# Reading an antibody interface with thymidylate kinase

The target is thymidylate kinase from unclassified Nitrosomonadales: MNKPLFISLEGVDGAGKTTHIHFIEDYFRTKGLPFYMTREPGGTDLGEKLRLLLLHEEMDALTETMLMFAARCEHIQTIIKPKLDQGITVVSDRFTDATYAYQAGGKGVDARSIDVLKSLVQKDLDPDLTFLFDVPVEISIERLKDTRTMDKFEREEPIFHQSIRNAYLDLAQSFPQRFHVLNGTHAIEAIQDEIKLILDRRLG

The starting binder is an antibody Fv: VH: QVQLQQSGTELKKPGASVKISCKATGYIFTWFPMEWIKQRPGHGLEWIGEIDPKNGKTNYNENFKGKATFTANTSSNTVYMQLSSLTSEDSAVYYCARYDIWFGLDYWGQGTLVTVSA VL: DIVMTQSQKFMSTSVGDRVSVTCKASQNIDGHLAWYQEKPGQSPKTLIYSAIWQASGVPDRFTGSASGTDFTLTITNVQSEDLAEYFCQQYYKLPLTFGGGTKLEIK

Predicted complex (target, then binder):
């Protein structure tokens, strides 16, 4: 039997992540492969309630990190693991790499604290494959200018966004077998051709 | 649990004004912008504008600047839209709807019919 | 302004059929598209958000898909209660804009 994959998608809005999520959904549907699309924070009834707290309440950065992992724990136990155990590939719009990027890289939470929470919540569950959608900060800011799509994190100053980008690129360098960095300044079709090639090699 | 309750049908003469209310229950009022939508037969749905009840900031569709004015009362969890200098073209059903960054317009009021006739 | 075009104003189908309602954006909206159902005498109800995600409580037979600026709402196993007008709407940039609507008739 073919093993299912756990795939994660990472990057900020303005890097084109949403457009390529739709392409990936179409890839699996067209191939007739069993798959489940999900996202974080959220993905469960409890996770959606936690998302509202995360978006609308001011809180300490460590508290924010703990709430992200609380939502993630519920998501893993009720969605991700059961789907993978059923042979269903799971594609998650963001996962633990986003917590390292945003809470550690952006807000200065000690990465060792995130390591402890990761060990508790995920144990050895990691994505098999991570697509990182990357653009220079000035491009992502310009693309999101005057849009309704930015959350509280993406409304921060350029130096915050640069810190998040740097943290994502550091993760990609540390885990080169899992990460595929996609240049979000390229044409949409070129990025999609690259995604298709990677998926064909892993599933083919 | 989330409800948006609008005020009732309005019959007005040309040149008058009208004020429509939208009362929100079942959620934290200041967390979500409120949108206003116009629906006329044959003209579909048209976005009038929005108000952020947290700070009172408004955004208006250019076509409705000078026509519509939004206010919010956080003590009563109610937003208001005033339409001025009414003409027959203002005869429509008007909706309030809550905006969520992920879900778009996730909850709608029941609509308020405004009829402008001489 | 971003123009949303639903080229089919009316569609006719039968119970049990599969039908697709289409919507085209005049520019990239990065998948920020919602589908609404408006039944006679009722206010609009959200079916799909972010082009592909079902809203809570929506039957599985309603699905959304996207390719570039082309968006599709698919209804499988059509039921008599699906008689409605269907609107797409972008929420990527202000002003928020709606498609012209597609009225689904069931024979």
């Amino acid at each position: 039997m073919n093993k299912p994959l756990f795939i994660s998608l990472e990057g900020v809005d303005g890097a084109g992540k949403t457009t390529h999520i739709h392409f990936i959904e179409d890839y699996f549907r067209t191939k007739g492969l069993p798959f489940y699309m999900t996202r974080e924070p959220g993905g469960t009834d409890l996770g959606e309630k936690l998302r509202l707290l995360l978006l609308h309440e001011e809180m300490d950065a460590l508290t924010e990190t703990m709430l992200m992992f609380a939502a993630r724990c519920e998501h893993i136990q009720t969605i991700i693991k059961p789907k993978l155990d059923q042979g269903i590939t799971v594609v998650s719009d963001r996962f633990t790499d986003a917590t390292y990027a945003y809470q550690a890289g952006g807000k200065g939470v000690d990465a060792r604290s995130i390591d402890v929470l990761k060990s508790l919540v995920q144990k050895d569950l990691d994505p098999d494959l991570t697509f990182l959608f990357d653009v220079p900060v000035e491009i992502s800011i310009e693309r999101l200018k005057d849009t309704r799509t930015m959350d509280k994190f993406e409304r921060e100053e350029p130096i915050f966004h640069q810190s998040i980008r740097n943290a994502y690129l550091d993760l990609a360098q540390s885990f080169p077998q899992r990460f595929h960095v996609l240049n979000g300044t390229h044409a949409i079709e070129a990025i999609q051709d690259e995604i298709k090639l990677i998926l064909d090699r892993r599933l083919g | 649990q989330v409800q948006l309750q609008q005020s009732g049908t309005e019959l007005k003469k040309p040149g008058a004004s009208v004020k429509i209310s939208c009362k929100a229950t079942g959620y934290i009022f200041t967390w979500f912008p409120m949108e206003w939508i116009k629906q006329r037969p044959g003209h579909g749905l048209e976005w009038i504008g929005e108000i952020d009840p947290k700070n009172g900031k408004t955004n208006y569709n250019e076509n409705f600047k000078g026509k519509a004015t939004f206010t919010a009362n956080t003590s009563s969890n109610t937003v208001y839209m005033q339409l001025s200098s009414l003409t027959s073209e203002d005869s429509a059903v008007y909706y309030c709807a809550r905006y969520d960054i992920w879900f778009g317009l996730d909850y709608w009021g029941q609509g308020t019919l405004v009829t402008v006739s001489a | 302004d971003i123009v949303m075009t639903q080229s089919q104003k009316f569609m006719s189908t039968s119970v049990g059929d599969r039908v697709s309602v289409t919507c085209k954006a005049s520019q990239n909206i990065d998948g920020h598209l919602a589908w609404y159902q408006e039944k006679p005498g009722q206010s609009p109800k959200t079916l799909i958000y972010s082009a592909i995600w079902q809203a809570s409580g929506v039957p599985d037979r309603f699905t959304g898909s996207a390719s570039g600026t082309d968006f599709t709402l698919t209804i499988t196993n059509v039921q008599s209660e699906d008689l409605a007008e269907y609107f797409c709407q972008q929420y990527y940039k202000l002003p928020l804009t709606f498609g012209g609507g597609t009225k689904l008739e069931i024979k």

The site spans target helices bearing His22, Arg51 and Leu52, a strand from Met37 to Arg39, and a loop from Lys145 to Asp151. Binder residues are marked heavy or light and numbered sequentially along each chain; unmarked residues belong to the target.

All structures and binding changes here are computed predictions, unconfirmed by measurement. Each mutant is made from, and compared with, the best design so far, called the template.

## 1. Light Y92T and L94Y

What do these replacements do to the interaction with the target?

Result: They are predicted to loosen it. Light Tyr92, in CDR-L3, lies against Thr147 and Thr149 and forms a backbone-to-backbone hydrogen bond with Arg148. Threonine only grazes this loop, and light His32 and Lys93 lose their contacts with it too. The tyrosine at light 94 still meets Arg148, so the missing ring at 92 is the likelier cause.

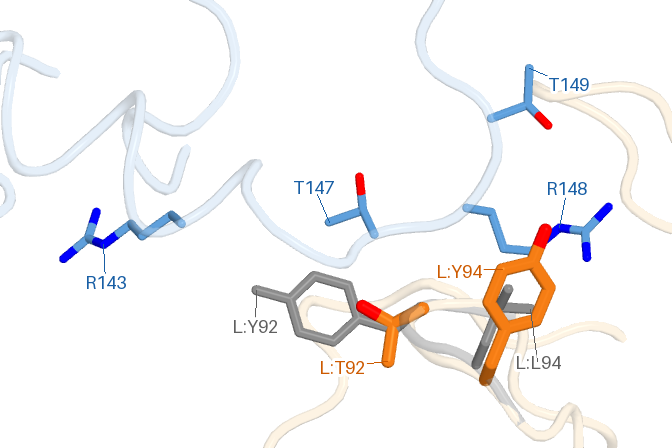
Light Y92T and L94Y beside target Thr147, Arg148 and Thr149, with old side chains gray, new ones orange and target residues blue. Each close-up shows one of several predicted models, with close polar atoms joined by dashes; a bond that most other predictions lack is treated as absent in the text.

## 2. Light Y49R and Y92K

Is the binder improved by this pair?

Result: It appears not; predicted binding worsens greatly. In the template, framework residue light Tyr49 rests on Arg39, and light Tyr92 on the Arg148 loop. The mutant cannot be placed reliably, so its contacts are unknown. Trading both rings for positive charges near target arginines may cause repulsion.

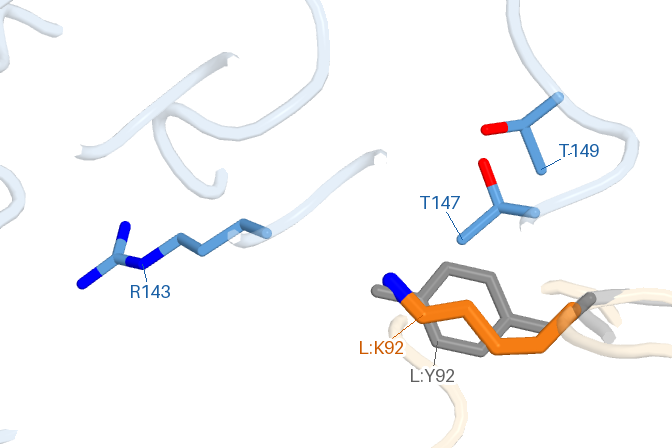
Light Y92K, overlaid on the template's pose, with target Arg143, Thr147 and Thr149.

## 3. Heavy I101Y with light G31S and Y49R

What do these replacements do to the strength of the complex?

Result: They weaken it sharply in the prediction. Heavy Ile101, in CDR-H3, touches Asp151, while light Gly31 skims Thr18 and His22. No dependable structure emerges for the mutant. An arginine facing Arg39 is again suspect, though added bulk at the other positions could contribute.

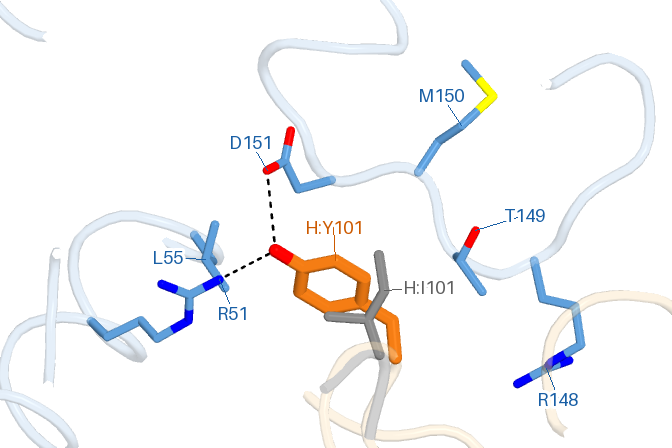
Heavy I101Y with target Arg148, Thr149, Met150 and Asp151.

## 4. Light G31R and L94W

Is complex formation favoured or disfavoured by this pair?

Result: Strongly disfavoured, as modelled. Light Gly31, in CDR-L1, sits by the His22 helix, and light Leu94 leans on Arg148. Both replacements are much larger, so crowding is plausible, but the mutant's position is too uncertain to show it.

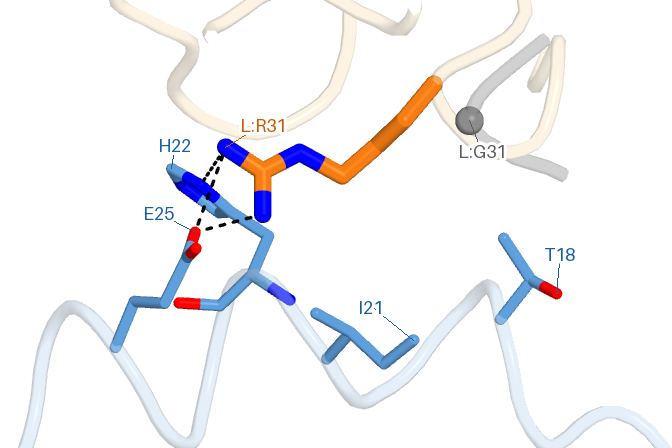
Light G31R with target Thr18, Ile21, His22 and Glu25.

## 5. Heavy E35K and light K93R

Which label fits: beneficial, detrimental or neutral?

Result: Detrimental, by a large predicted margin. Heavy Glu35, in CDR-H1, forms a salt bridge with Arg148, and light Lys93 touches Thr147. The mutant has no trustworthy pose. Light K93R keeps its charge, whereas heavy E35K turns attraction into likely repulsion, making it the stronger suspect.

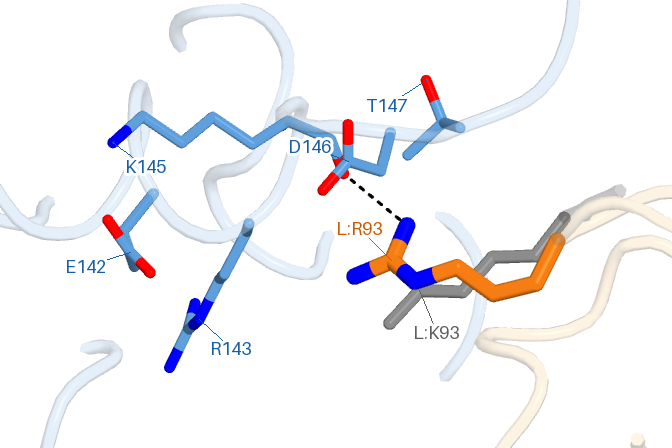
Light K93R with target Lys145, Asp146 and Thr147.

## 6. Heavy Y99R and light Y92R

Statement: these replacements would impair recognition of the target. True?

Result: True; recognition is predicted to suffer severely. Heavy Tyr99, in CDR-H3, packs against Arg148 and hydrogen-bonds to its backbone, while light Tyr92 holds the same loop. The mutant's placement is unresolved. Arginines probably make poor substitutes for rings around a residue that is already positive.

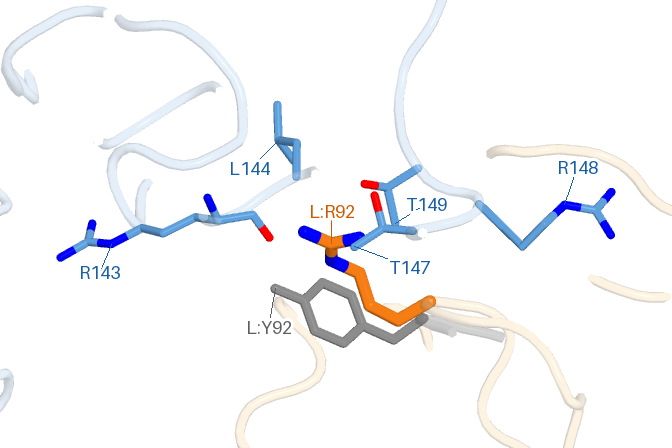
Light Y92R, superimposed on the template's pose, with target Arg143, Thr147, Arg148 and Thr149.

## 7. Heavy L105F and light S56K

What does this pair do to the interaction?

Result: It is predicted to tighten it, and the mutant becomes the template. Light Ser56, in CDR-L2, has no lasting target contact, but the longer, positive lysine reaches Asp45 and forms a salt bridge. That probably explains the gain. Heavy 105 has no steady contact before or after, although an indirect effect remains possible.

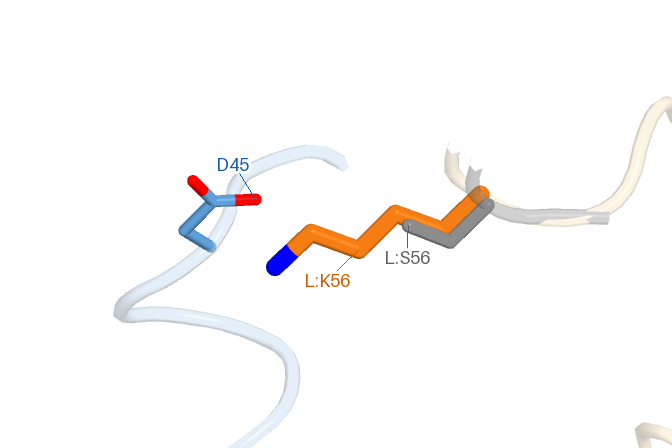
Light S56K with target Asp45.

## 8. Heavy Y99F and W102Y with light I52L

Is the binder improved by these replacements?

Result: It appears not; predicted binding worsens. Phenylalanine at heavy 99 still packs against Arg148 but, lacking a hydroxyl, loses the hydrogen bond to its backbone. Heavy Trp102, in CDR-H3, covers Arg39, Pro41 and Arg51; tyrosine gains a hydrogen bond to Arg39 but gives up Pro41. At light 52, leucine keeps His22 and exchanges Glu25 for Ile21. The losses seem to outweigh the gains.

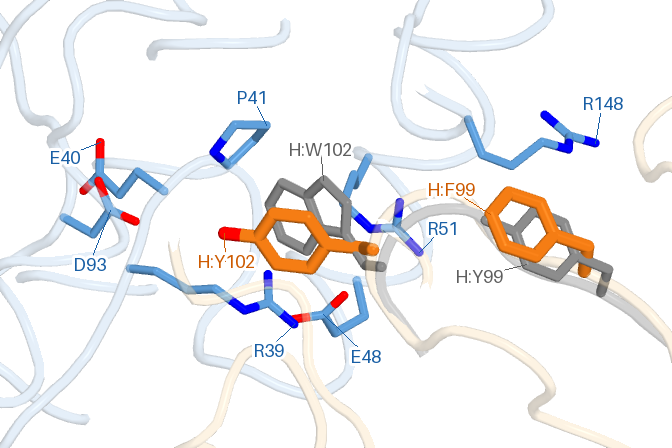
Heavy W102Y and Y99F with target Arg39, Pro41, Arg51 and Arg148.

## 9. Heavy Y99W and I101Y with light W53L

What do these replacements do to the strength of the complex?

Result: They are expected to weaken it. Tryptophan at heavy 99 also keeps the packing on Arg148 without the hydrogen bond. Heavy Ile101 touches Thr149, Met150 and Asp151 in this template, but tyrosine retains only Thr149. Light Trp53, in CDR-L2, lies on Met37 and Thr38, where leucine makes no stable contact, perhaps for lack of reach. Any of these losses could matter.

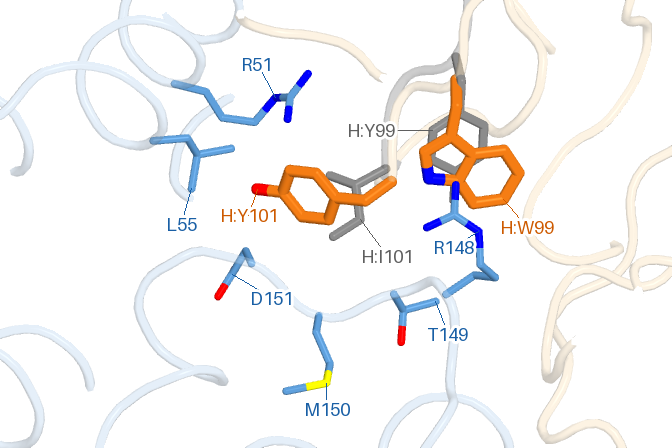
Heavy I101Y and Y99W with target Arg148, Thr149, Met150 and Asp151.

## 10. Heavy I101L and light D30E

Is complex formation favoured or disfavoured by this pair?

Result: Disfavoured, according to the prediction. Glutamate at light 30 preserves the hydrogen bond to Thr19. Leucine at heavy 101 lets go of Met150, and nearby heavy Tyr99 loses its bond to the Arg148 backbone. Leucine and isoleucine are the same size but branch differently, which suggests that shape matters against this loop.

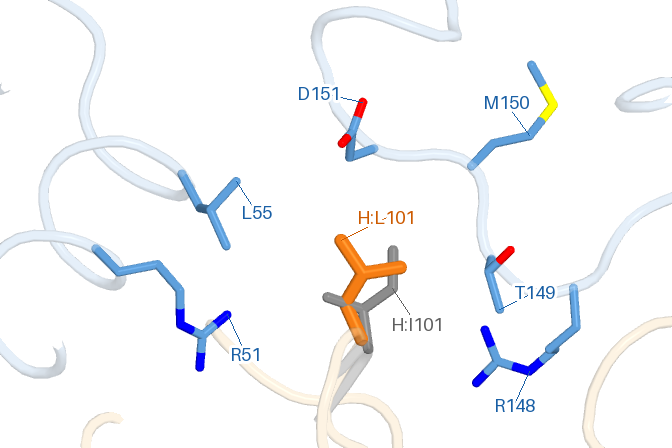
Heavy I101L with target Arg148, Thr149, Met150 and Asp151.

## 11. Heavy Y99Q and W102M

Is this pair beneficial, detrimental or neutral?

Result: Detrimental, as computed. Glutamine at heavy 99 touches Arg148 but, though polar, does not reproduce the hydrogen bond. Methionine at heavy 102 keeps Arg39 and Arg51 and, like tyrosine earlier, misses Pro41. Tryptophan's broad ring seems better able to span this patch. New contacts from heavy Phe103 to Arg51 and light Leu96 to Arg148 apparently do not compensate.

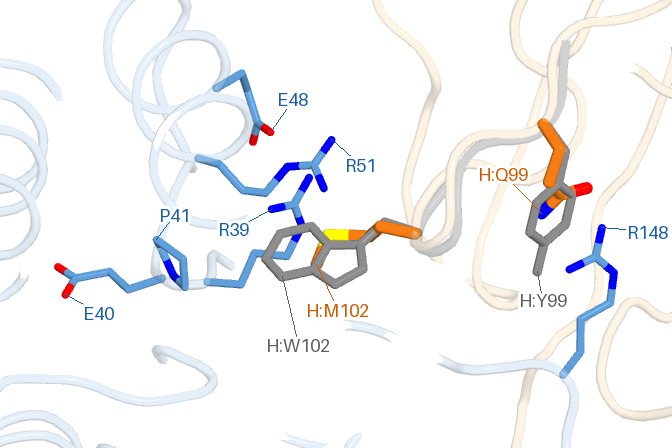
Heavy W102M and Y99Q with target Arg39, Pro41, Arg51 and Arg148.

## 12. Heavy Y99V with light Y91H and Y92D

Statement: these replacements would impair recognition of the target. True?

Result: True, in the prediction. Valine at heavy 99 touches Arg148 without a hydrogen bond, and light 91 only brushes it with either side chain. Aspartate at light 92 loses tyrosine's hold on the loop, and light His32 and Lys93 disengage, just as with threonine. A negative charge here does not appear to make up for the ring.

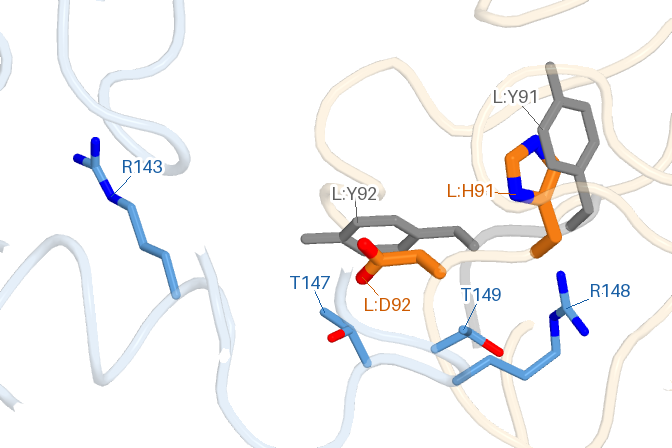
Light Y92D and Y91H with target Thr147, Arg148 and Thr149.

## 13. Light S50L and L94N

What do these replacements do to the interaction?

Result: They are predicted to tighten it, and both enter the template. Light 50, in CDR-L2, bonds to His22 through its own backbone, which leucine preserves. At light 94, asparagine's amide adds a hydrogen bond to Arg148, where leucine only packed. Heavy Tyr99 shifts its bond from the backbone of Arg148 to the side chain, and light Leu96 moves into contact. This fuller hold on Arg148 may outweigh the contacts lost by light Asp30 with Thr19 and light Ile52 with Glu25.

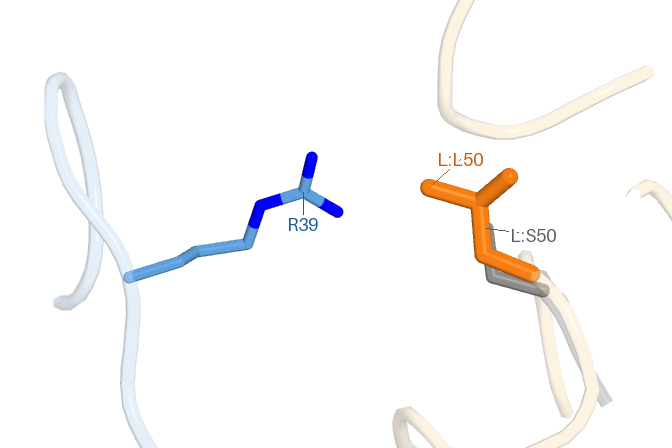
Light S50L with target Arg39.

## 14. Heavy F32L with light K93P and L96P

Is the binder improved by these replacements?

Result: It appears not; predicted binding falls steeply. In the template, heavy Phe32 rests on Leu52, light Lys93 on Thr147 and light Leu96 on Arg148. No reliable arrangement is found for the mutant. Prolines restrict the backbone and may distort CDR-L3, while losing the ring against Leu52 could add to the cost.

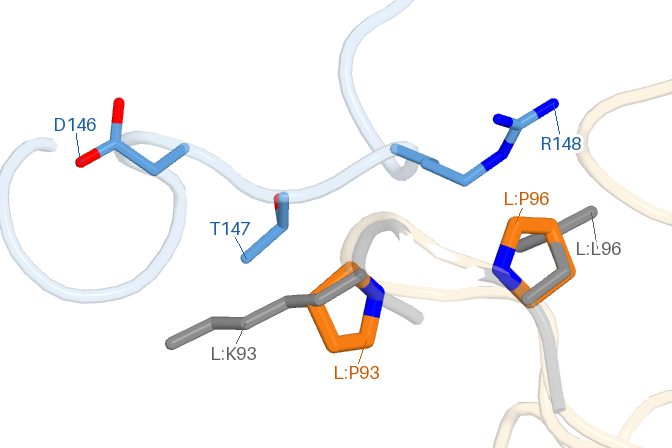
Light K93P and L96P, placed on the template's pose, with target Asp146, Thr147 and Arg148.

## 15. Heavy D52N and light W53Y

What does this pair do to the strength of the complex?

Result: Nothing notable is predicted, so the template stays. Heavy 52, in CDR-H2, has no persistent contact in either form. Tyrosine at light 53 gives up the contact tryptophan now makes with Arg39, but keeps Met37 and Thr38, which leucine did not. Heavy Phe103 also picks up Glu48. A smaller aromatic ring seems sufficient on this strand.

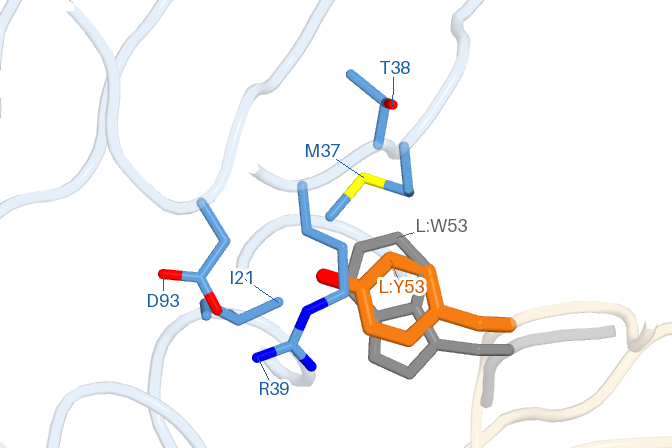
Light W53Y with target Met37, Thr38 and Arg39.

## 16. Heavy E50L with light W53Y and A55M

Is complex formation favoured or disfavoured by these replacements?

Result: Favoured, as modelled, and all three join the template. Heavy Glu50, in CDR-H2, gives up a salt bridge with Arg148, which leucine scarcely reaches. Light Tyr53 again covers Met37 and Thr38, and light 55 has no steady contact in either form. Elsewhere, heavy Tyr99 returns to the Arg148 backbone, light Ile52 regains Glu25 and light Lys56 packs against Asp45, while heavy Ile101 releases Thr149 and Met150. These contacts do not clearly explain the gain.

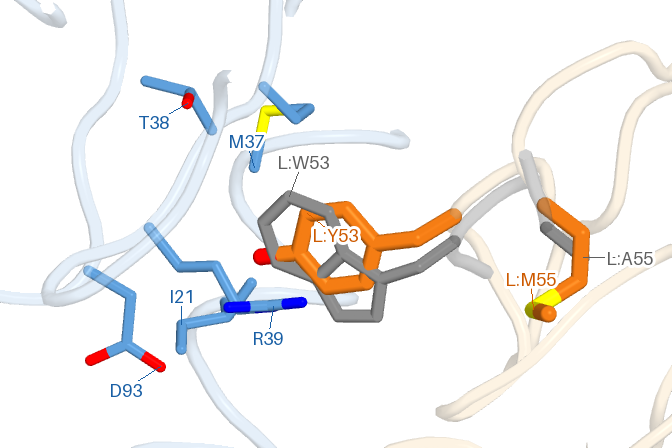
Light W53Y and A55M with target Met37, Thr38 and Arg39.

## 17. Heavy L50V with light A51T and I52V

Are these replacements beneficial, detrimental or neutral?

Result: Detrimental, by prediction. Heavy 50 remains at the fringe of Arg148. In CDR-L2, light Thr51 presses on His22, which alanine only skimmed, and light Val52 keeps His22 and Glu25. Light Asp30 and Tyr53 gain bonds to the target's backbone, but light Leu50 loses its backbone bond to His22. A shift of CDR-L2 may be responsible, though the mixed contacts leave the cause open.

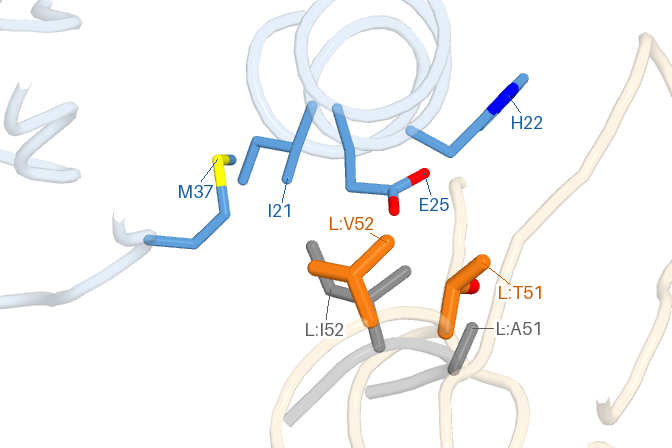
Light I52V and A51T with target Ile21, His22 and Glu25.

## What this target wants from a binder

The best design is mutant 16: VH: QVQLQQSGTELKKPGASVKISCKATGYIFTWFPMEWIKQRPGHGLEWIGLIDPKNGKTNYNENFKGKATFTANTSSNTVYMQLSSLTSEDSAVYYCARYDIWFGFDYWGQGTLVTVSA VL: DIVMTQSQKFMSTSVGDRVSVTCKASQNIDGHLAWYQEKPGQSPKTLIYLAIYQMKGVPDRFTGSASGTDFTLTITNVQSEDLAEYFCQQYYKNPLTFGGGTKLEIK

It carries heavy E50L and L105F with light S50L, W53Y, A55M, S56K and L94N. Its modelled interface is confident, and it is predicted to bind far better than the starting design.

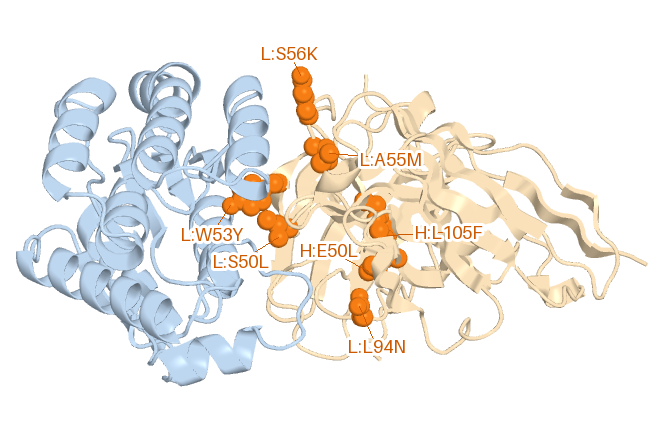
The whole final complex, with the target pale blue, the binder pale orange and side chains that differ from the start as orange spheres.

Every mutant combines replacements, so preferences at single positions are inferences. The predictions favor surrounding Arg148 with an acid at heavy 35, tyrosines at heavy 99 and light 92, a small hydrogen-bonding side chain such as asparagine at light 94, and leucine at light 96. The second acid, at heavy 50, appears dispensable.

Elsewhere, they favor tryptophan at heavy 102 across Arg39, Pro41 and Arg51, isoleucine at heavy 101 beside Asp151, and aromatic rings at light 49 and 53 along the strand. Light Ile52 and the backbone of light 50 hold His22. Opposite charges pair light Lys56 with Asp45 and heavy Asp100 with Arg51, though the latter is never varied. Heavy Trp31 and Phe32 cover Leu52.

The predictions disfavor mutants that bring new positive charges against Arg39 or Arg148, put prolines in CDR-L3, enlarge light Gly31, or give up the tyrosines that hold the Arg148 loop.